The target is the HTH arsR-type domain-containing protein from Micrococcaceae, and the binder is a nanobody. Residues are numbered sequentially along each chain.

Target sequence: MAIGLMGNRARVDILRRLSMLGPSTIGRLQAAVDISRPSLNRHLDFLAEAGLVQTDPPAGMRHGKDVVYMVQSSRVRELTQEYISYVEGL

Starting nanobody, the first template: QVQLVETGGGLVQAGGSLRLSCAASGNISRIEWMGWFRQAPGKQRELVAAITSGGRINYADSVKGRFTISRDNTKGSVYLQMNSLKPEDTAVYYCAANIYYSSGPPEIYWGRGTQVTVSS

The predicted pose of the binder on its target:
């Protein structure tokens, strides 16, 4: 649900920073956020499963130290609109 | 629809240079970022370099100081100048970009790739 995704400050901060940085490995992203590595991993896994972040290699493939994260901007825009609709009682 | 077309790949001796180009074609209204990824045989594809609309540039550690990314916003083109090439730079190089097509939402597009082979 968009509320659970958009209501989490850490997840929103990650999306914002990744949008500003462009395609990034977790190490590059961690330097830009104030989040422990285990927490960052959990949030990125959540965001990827929710379709808000695309990975290379794609989800379901072995991914180790060189996974690249990219914001799926179309999905972020879509979920933001769902959140707005929910807040407005629609 | 958007197509990303890479050019400039080829065979080069170690220590040599190549310049890769990628042009985005189609009805493009805006580009959020463009960049280069590479995949060597039997290896996972990796980010090489990317440049955002705000001008931020990211390089993989393995290419810093040797590779330079640049772009021409007016042409929707991105370039990768590769100097001091090493055999481990041998890979298929893919152009990638996050692009607004026409009035639609932004999407990530991938090129078909261009082969770079660095011989000893």

Structures and binding effects alike are computed from modelled interfaces, not measured by experiment.

### P106S

The P106S mutant shows hardly any shift in computed binding, so the template stays as it is. Position 106 is in CDR3, where the template's proline packs against S73 and R77 on a target helix. Serine gives up that packing, but its backbone hydrogen-bonds to S74, and the binder's Y100 now packs on S73. The new contacts probably make up for the lost ones.

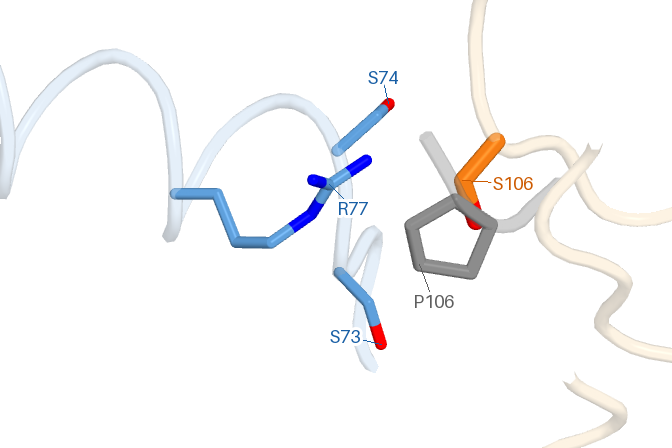
Close-up of P106S, with the old side chain in gray, the new one in orange and target residues S73, S74 and R77 in blue. Throughout, dashed lines are the polar contacts of just the one model drawn; a bond that most other predictions lack is treated as absent in the text.

### P106G

Replacing the same proline with glycine, P106G, also leaves computed binding about level, and the template is kept. Glycine has no side chain to pack on S73 and R77, yet its backbone forms a hydrogen bond with the backbone of S74. Further away, the binder's D61 gains a salt bridge with the target's R28, while N58 loses its hydrogen bond to that arginine. These exchanges plausibly cancel out.

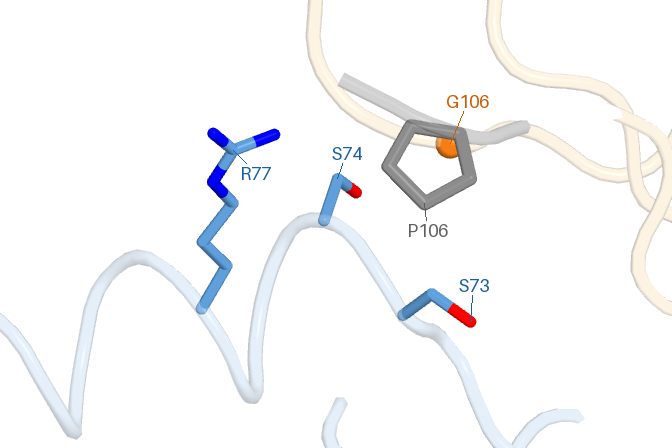
Close-up of P106G, with target residues S73, S74 and R77.

### R56L

R56L makes no real difference to predicted binding, and the template does not change. R56 sits in CDR2 and packs on L21, in a helix of the target. Leucine packs there too, and a greasy side chain suits a greasy neighbor. However, N58, also in CDR2, loses its hydrogen bond to the backbone of L21, which may offset any benefit.

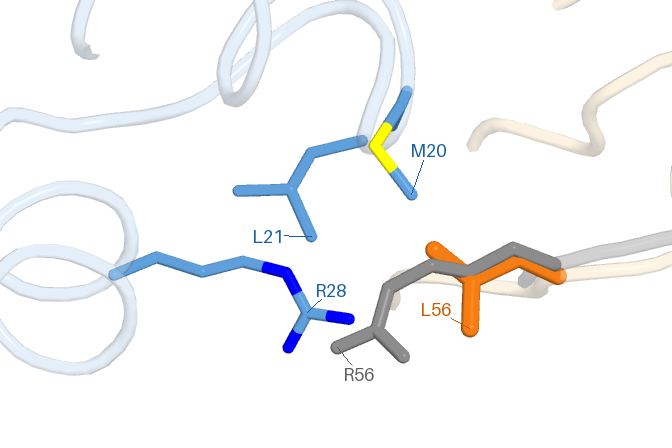
Close-up of R56L, with target residues M20, L21 and R28.

### W33V

With W33V, computed binding drops sharply, and the template is retained. W33, in CDR1, packs on P23 in a target loop and M70 in a strand. The model cannot place the valine mutant reliably, so there are no new contacts to read. Valine is much smaller than tryptophan and lacks its aromatic ring, so it probably cannot cover the same greasy surface.

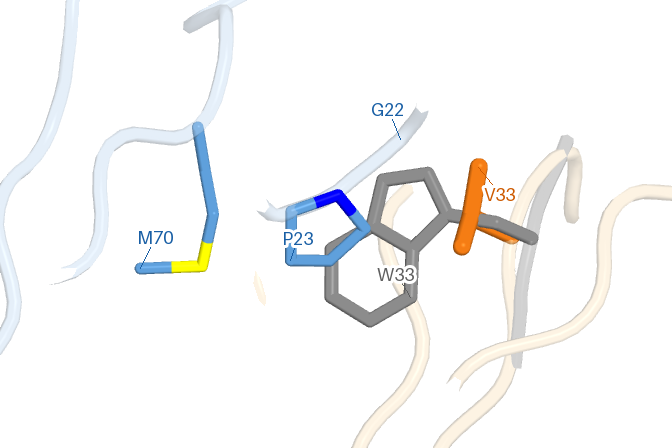
Close-up of W33V, laid onto the earlier design's pose, with target residues G22, P23 and M70.

### P106Q with I108D

This mutant carries two CDR3 changes, P106Q and I108D, and is predicted to bind far worse. The template stands. Before the changes, P106 packs on S73 and R77, while I108 packs on Q54 and M70, both in target strands. Afterwards the model offers no trustworthy placement. Putting a charged aspartate where isoleucine meets M70 is a likely problem, but the two changes were made together, so their shares cannot be separated.

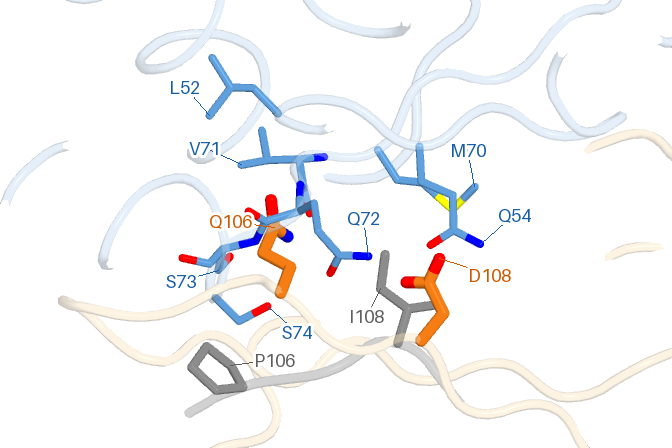
Close-up of P106Q and I108D, laid onto the earlier design's pose, with target residues L52, Q54, M70, V71, Q72, S73 and S74.

### R56V

R56V is predicted to bind better, and it becomes the new template. As with arginine and leucine at this CDR2 position, the new side chain packs on the target's L21. Valine's greasy character fits that neighbor, but so does leucine's, and R56L brought no gain. The listed contacts therefore do not explain why valine comes out ahead.

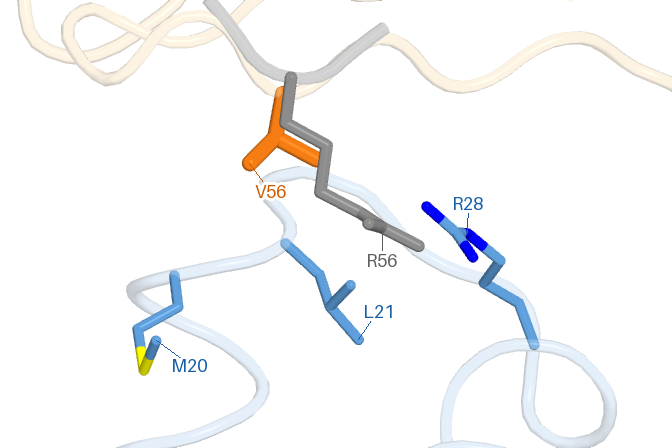
Close-up of R56V, with target residues M20, L21 and R28.

### N98Y

Computed binding falls steeply for N98Y, so the R56V design remains the template. In CDR3, N98 hydrogen-bonds to S73 of the target. The tyrosine mutant has no dependable modelled position, so its contacts cannot be compared. Tyrosine is far bulkier than asparagine, and a likely reading is that this spot lacks room for it.

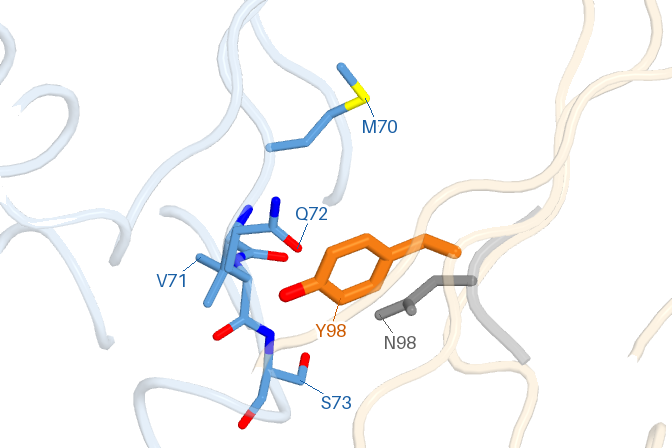
Close-up of N98Y, laid onto the earlier design's pose, with target residues M70, V71, Q72 and S73.

### G104T with P106S

Two CDR3 changes, G104T and P106S, together raise computed binding, and the pair is carried into the template. Neither G104 nor its threonine replacement has a steady contact with the target. At 106, proline's packing on S73, S74 and R77 gives way to a backbone hydrogen bond from serine to S74. Y100 now packs on S73 and R77.

P106S made little difference on the starting design, but G104T was not tried alone, and the template had also changed at position 56. The gain therefore belongs to the pair. Threonine may help indirectly by making the loop less flexible than glycine does, though the contacts do not show this.

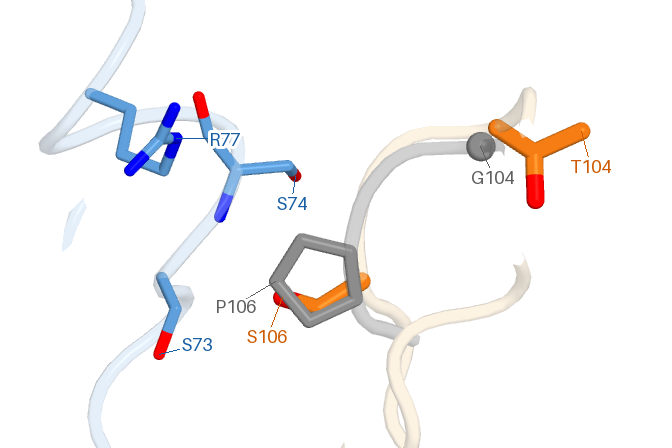
Close-up of P106S and G104T, with target residues S73, S74 and R77.

### E107D

E107D improves predicted binding and joins the template. In the previous template, E107 in CDR3 only grazes Q72, in a target loop. The aspartate's side chain hydrogen-bonds to S74 and to the backbones of S73 and S74, and it packs on S74. Its own backbone also hydrogen-bonds to Q72.

Nearby, N98 gains a hydrogen bond to the backbone of V71, Y100 packs on S74, and S106 bonds to Q54 while losing its backbone bond to S74. Aspartate has the same charge as glutamate but is shorter, which probably suits this polar corner better.

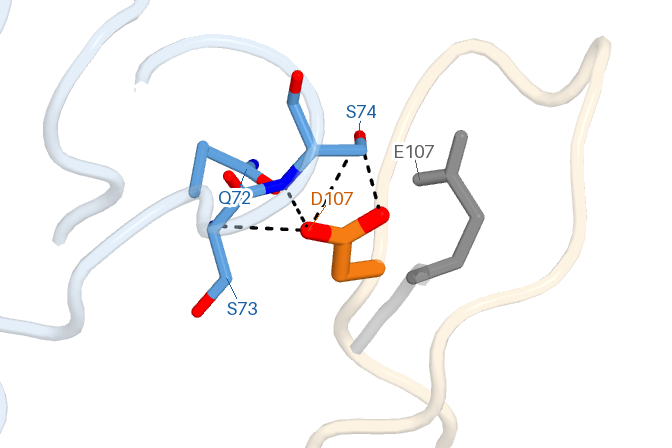
Close-up of E107D, with target residues Q72, S73 and S74.

### D107N

D107N lowers computed binding, so aspartate stays in the template. Asparagine keeps only a hydrogen bond to Q72, made by its side chain. The contacts with S73 and S74 disappear, and S106 loses its hydrogen bonds to Q54 and Q72. Asparagine is almost the same size as aspartate but carries no charge, so the negative charge probably matters here.

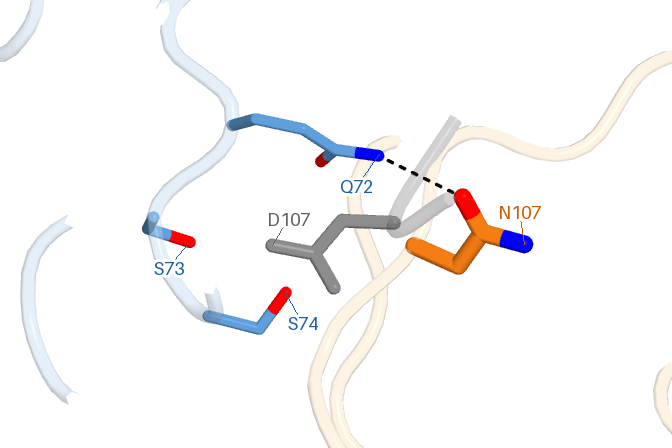
Close-up of D107N, with target residues Q72, S73 and S74.

### S106N

The S106N mutant is predicted to bind about as well as the template, which is not replaced. In CDR3, S106 hydrogen-bonds to Q54 and Q72 of the target, and asparagine makes the same two bonds. Both side chains are small and polar, which probably explains why the swap is so quiet.

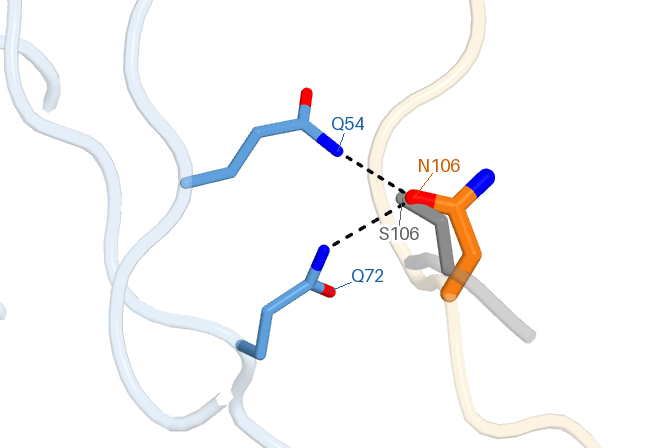
Close-up of S106N, with target residues Q54 and Q72.

### N58S

N58S has next to no effect on computed binding, and the template keeps its asparagine. In CDR2, N58 hydrogen-bonds to the backbone of P23 and to R28, and it also packs on R28. Serine keeps only the hydrogen bond to R28. That retained polar contact may be enough to hold binding steady in the model.

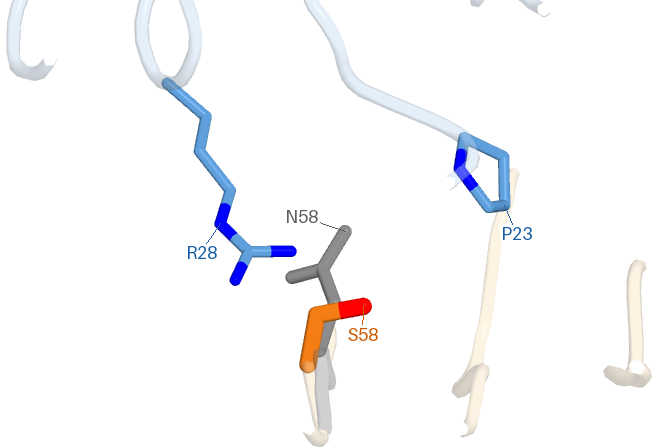
Close-up of N58S, with target residues P23 and R28.

### R30T with N98R

This mutant combines R30T in CDR1 with N98R in CDR3, and its computed binding is far lower. The template is unchanged. R30 lies near the target's R77, a like charge, and threonine removes that clash but makes no steady contact. N98 hydrogen-bonds to S73 and the backbone of V71, while R98 has no steady contact at all.

The whole pose shifts, and packing by F37 on V68, N58 on R28 and Y100 on S74 is lost. Arginine's length and charge probably fit poorly at 98, though the pairing leaves the blame unassigned.

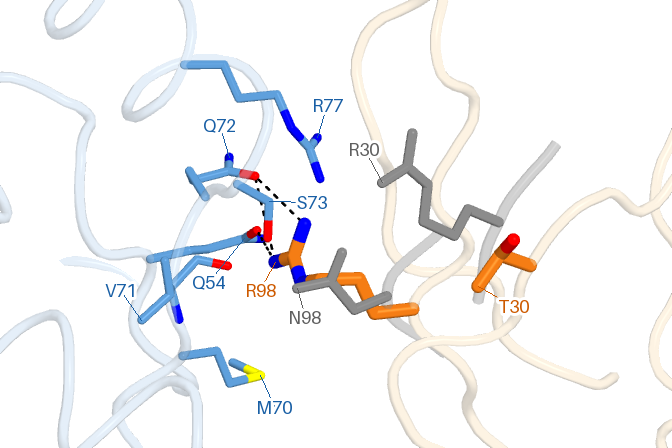
Close-up of N98R and R30T, with target residues Q54, M70, V71, Q72, S73 and R77.

### N58E

N58E is predicted to bind much worse, and the template holds. N58 contacts P23 and R28 as before, but the glutamate mutant has no reliable modelled pose. A negative charge near R28 might look attractive on paper. Here it does not pay off in the prediction, and the contacts cannot say why.

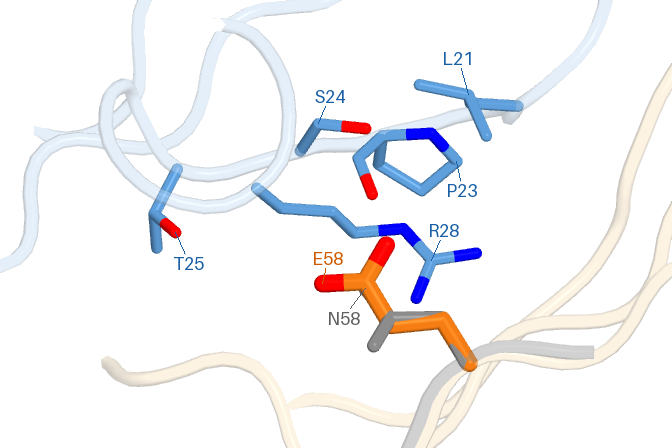
Close-up of N58E, laid onto the earlier design's pose, with target residues L21, P23, S24, T25 and R28.

### T52S with S106A

T52S in CDR2 and S106A in CDR3, made together, cut computed binding heavily. The template is not updated. T52 lightly touches M20, L21 and G22, and S52 only M20. At 106, the hydrogen bonds to Q54 and Q72 give way to a backbone bond to S74.

Other losses follow: N98's bond to the V71 backbone, Y100's packing on S74 and D107's backbone bond to Q72. Alanine's side chain cannot hydrogen-bond, which probably contributes, but neither change was tested alone.

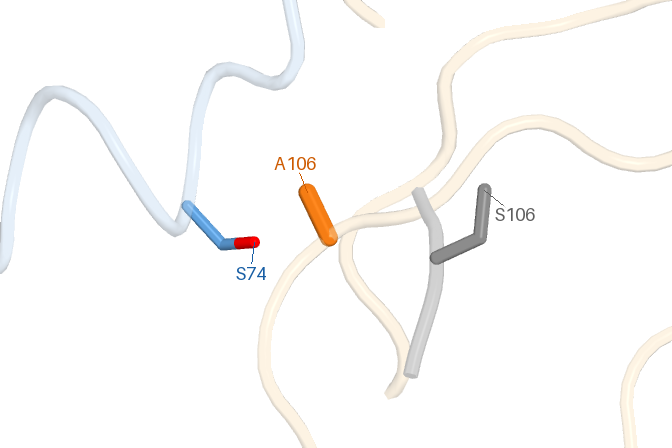
Close-up of S106A, with the old binder laid onto the new pose and target residue S74.

### P105R with D107E

Two more CDR3 changes, P105R and D107E, give a mutant with far weaker predicted binding, and the template survives intact. P105's backbone hydrogen-bonds to R75 on the target, whereas R105 only brushes S74. E107 loses all the steady contacts that D107 makes.

N98 also drops its bond to the V71 backbone, and S106 trades Q54 for S74. A new hydrogen bond from the binder's E32 to S73 does not rescue the mutant. Adding a positive charge near R75 may hurt, as may the longer acid, but the two effects are not separated.

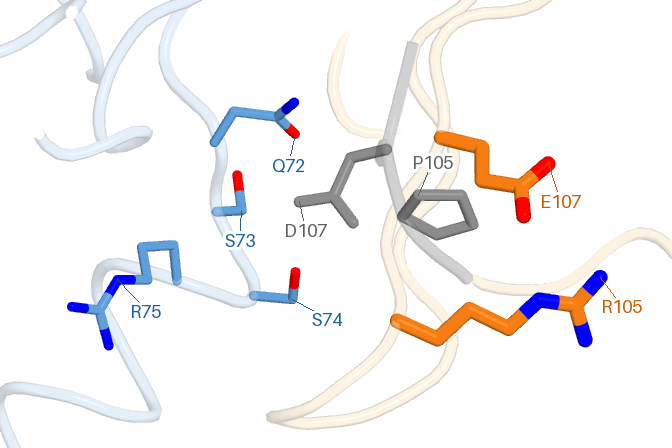
Close-up of D107E and P105R, with target residues Q72, S73, S74 and R75.

### W33Y

Computed binding plunges with W33Y, and tryptophan keeps its place in the template. W33 packs on G22, P23 and M70, and the model finds no convincing position for the tyrosine mutant. Tyrosine is aromatic too, so a ring alone is evidently not enough in the model. Tryptophan's larger greasy surface is the likelier need.

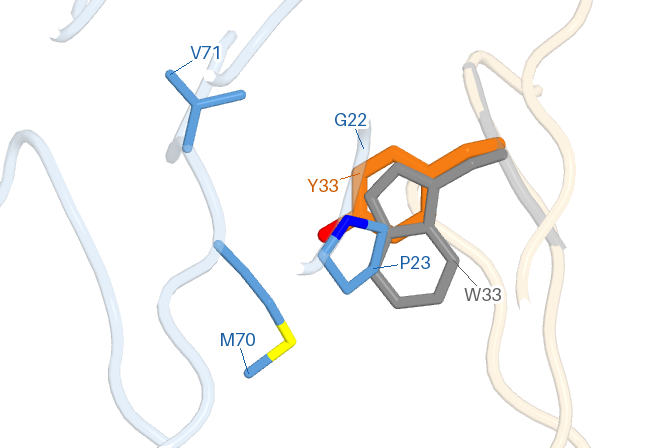
Close-up of W33Y, with target residues G22, P23, M70 and V71.

### The overall best

The best design is the template after E107D. It carries R56V, G104T, P106S and E107D, and is predicted to bind far better than the starting nanobody, with moderate confidence in the modelled interface.

Final sequence: QVQLVETGGGLVQAGGSLRLSCAASGNISRIEWMGWFRQAPGKQRELVAAITSGGVINYADSVKGRFTISRDNTKGSVYLQMNSLKPEDTAVYYCAANIYYSSTPSDIYWGRGTQVTVSS

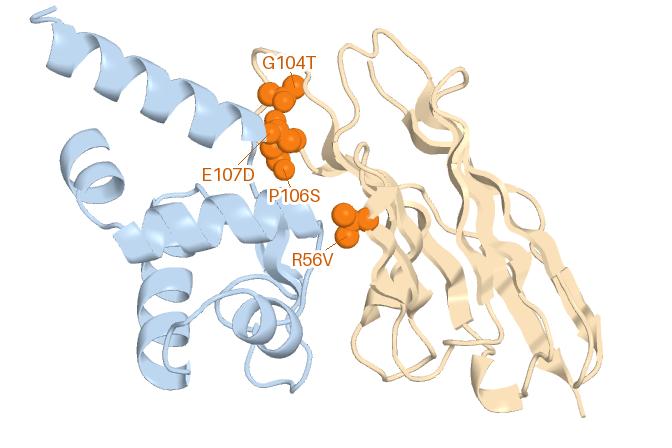
The whole final complex, with the target in pale blue, the binder in pale orange and the side chains that differ from the start as orange spheres.

### What this target wants from a binder

The predictions favor a large aromatic anchor over the greasy patch around P23 and M70. Tryptophan at 33 fills that role, and neither valine nor tyrosine replaces it. I108 also packs on M70. A greasy side chain there looks sensible, although aspartate was tried only alongside P106Q.

Around Q72, S73 and S74, the predictions favor a short, negatively charged side chain at 107. Aspartate does better than glutamate, and losing the charge costs binding in the model. Position 98 favors the small, polar asparagine: tyrosine fares badly, as does arginine, though the latter came with R30T. Position 106 is more forgiving. Serine and asparagine are interchangeable in the later template, while alanine's poor result is tied to T52S.

In CDR2, valine at 56 is favored beside L21, for reasons the contacts leave open. Position 58 accepts asparagine or serine near R28, but not glutamate. The things to avoid are shrinking the anchor at 33, bulk at 98 and a neutral side chain at 107. Extra positive charge near R75 also deserves caution, though that warning rests on a paired change.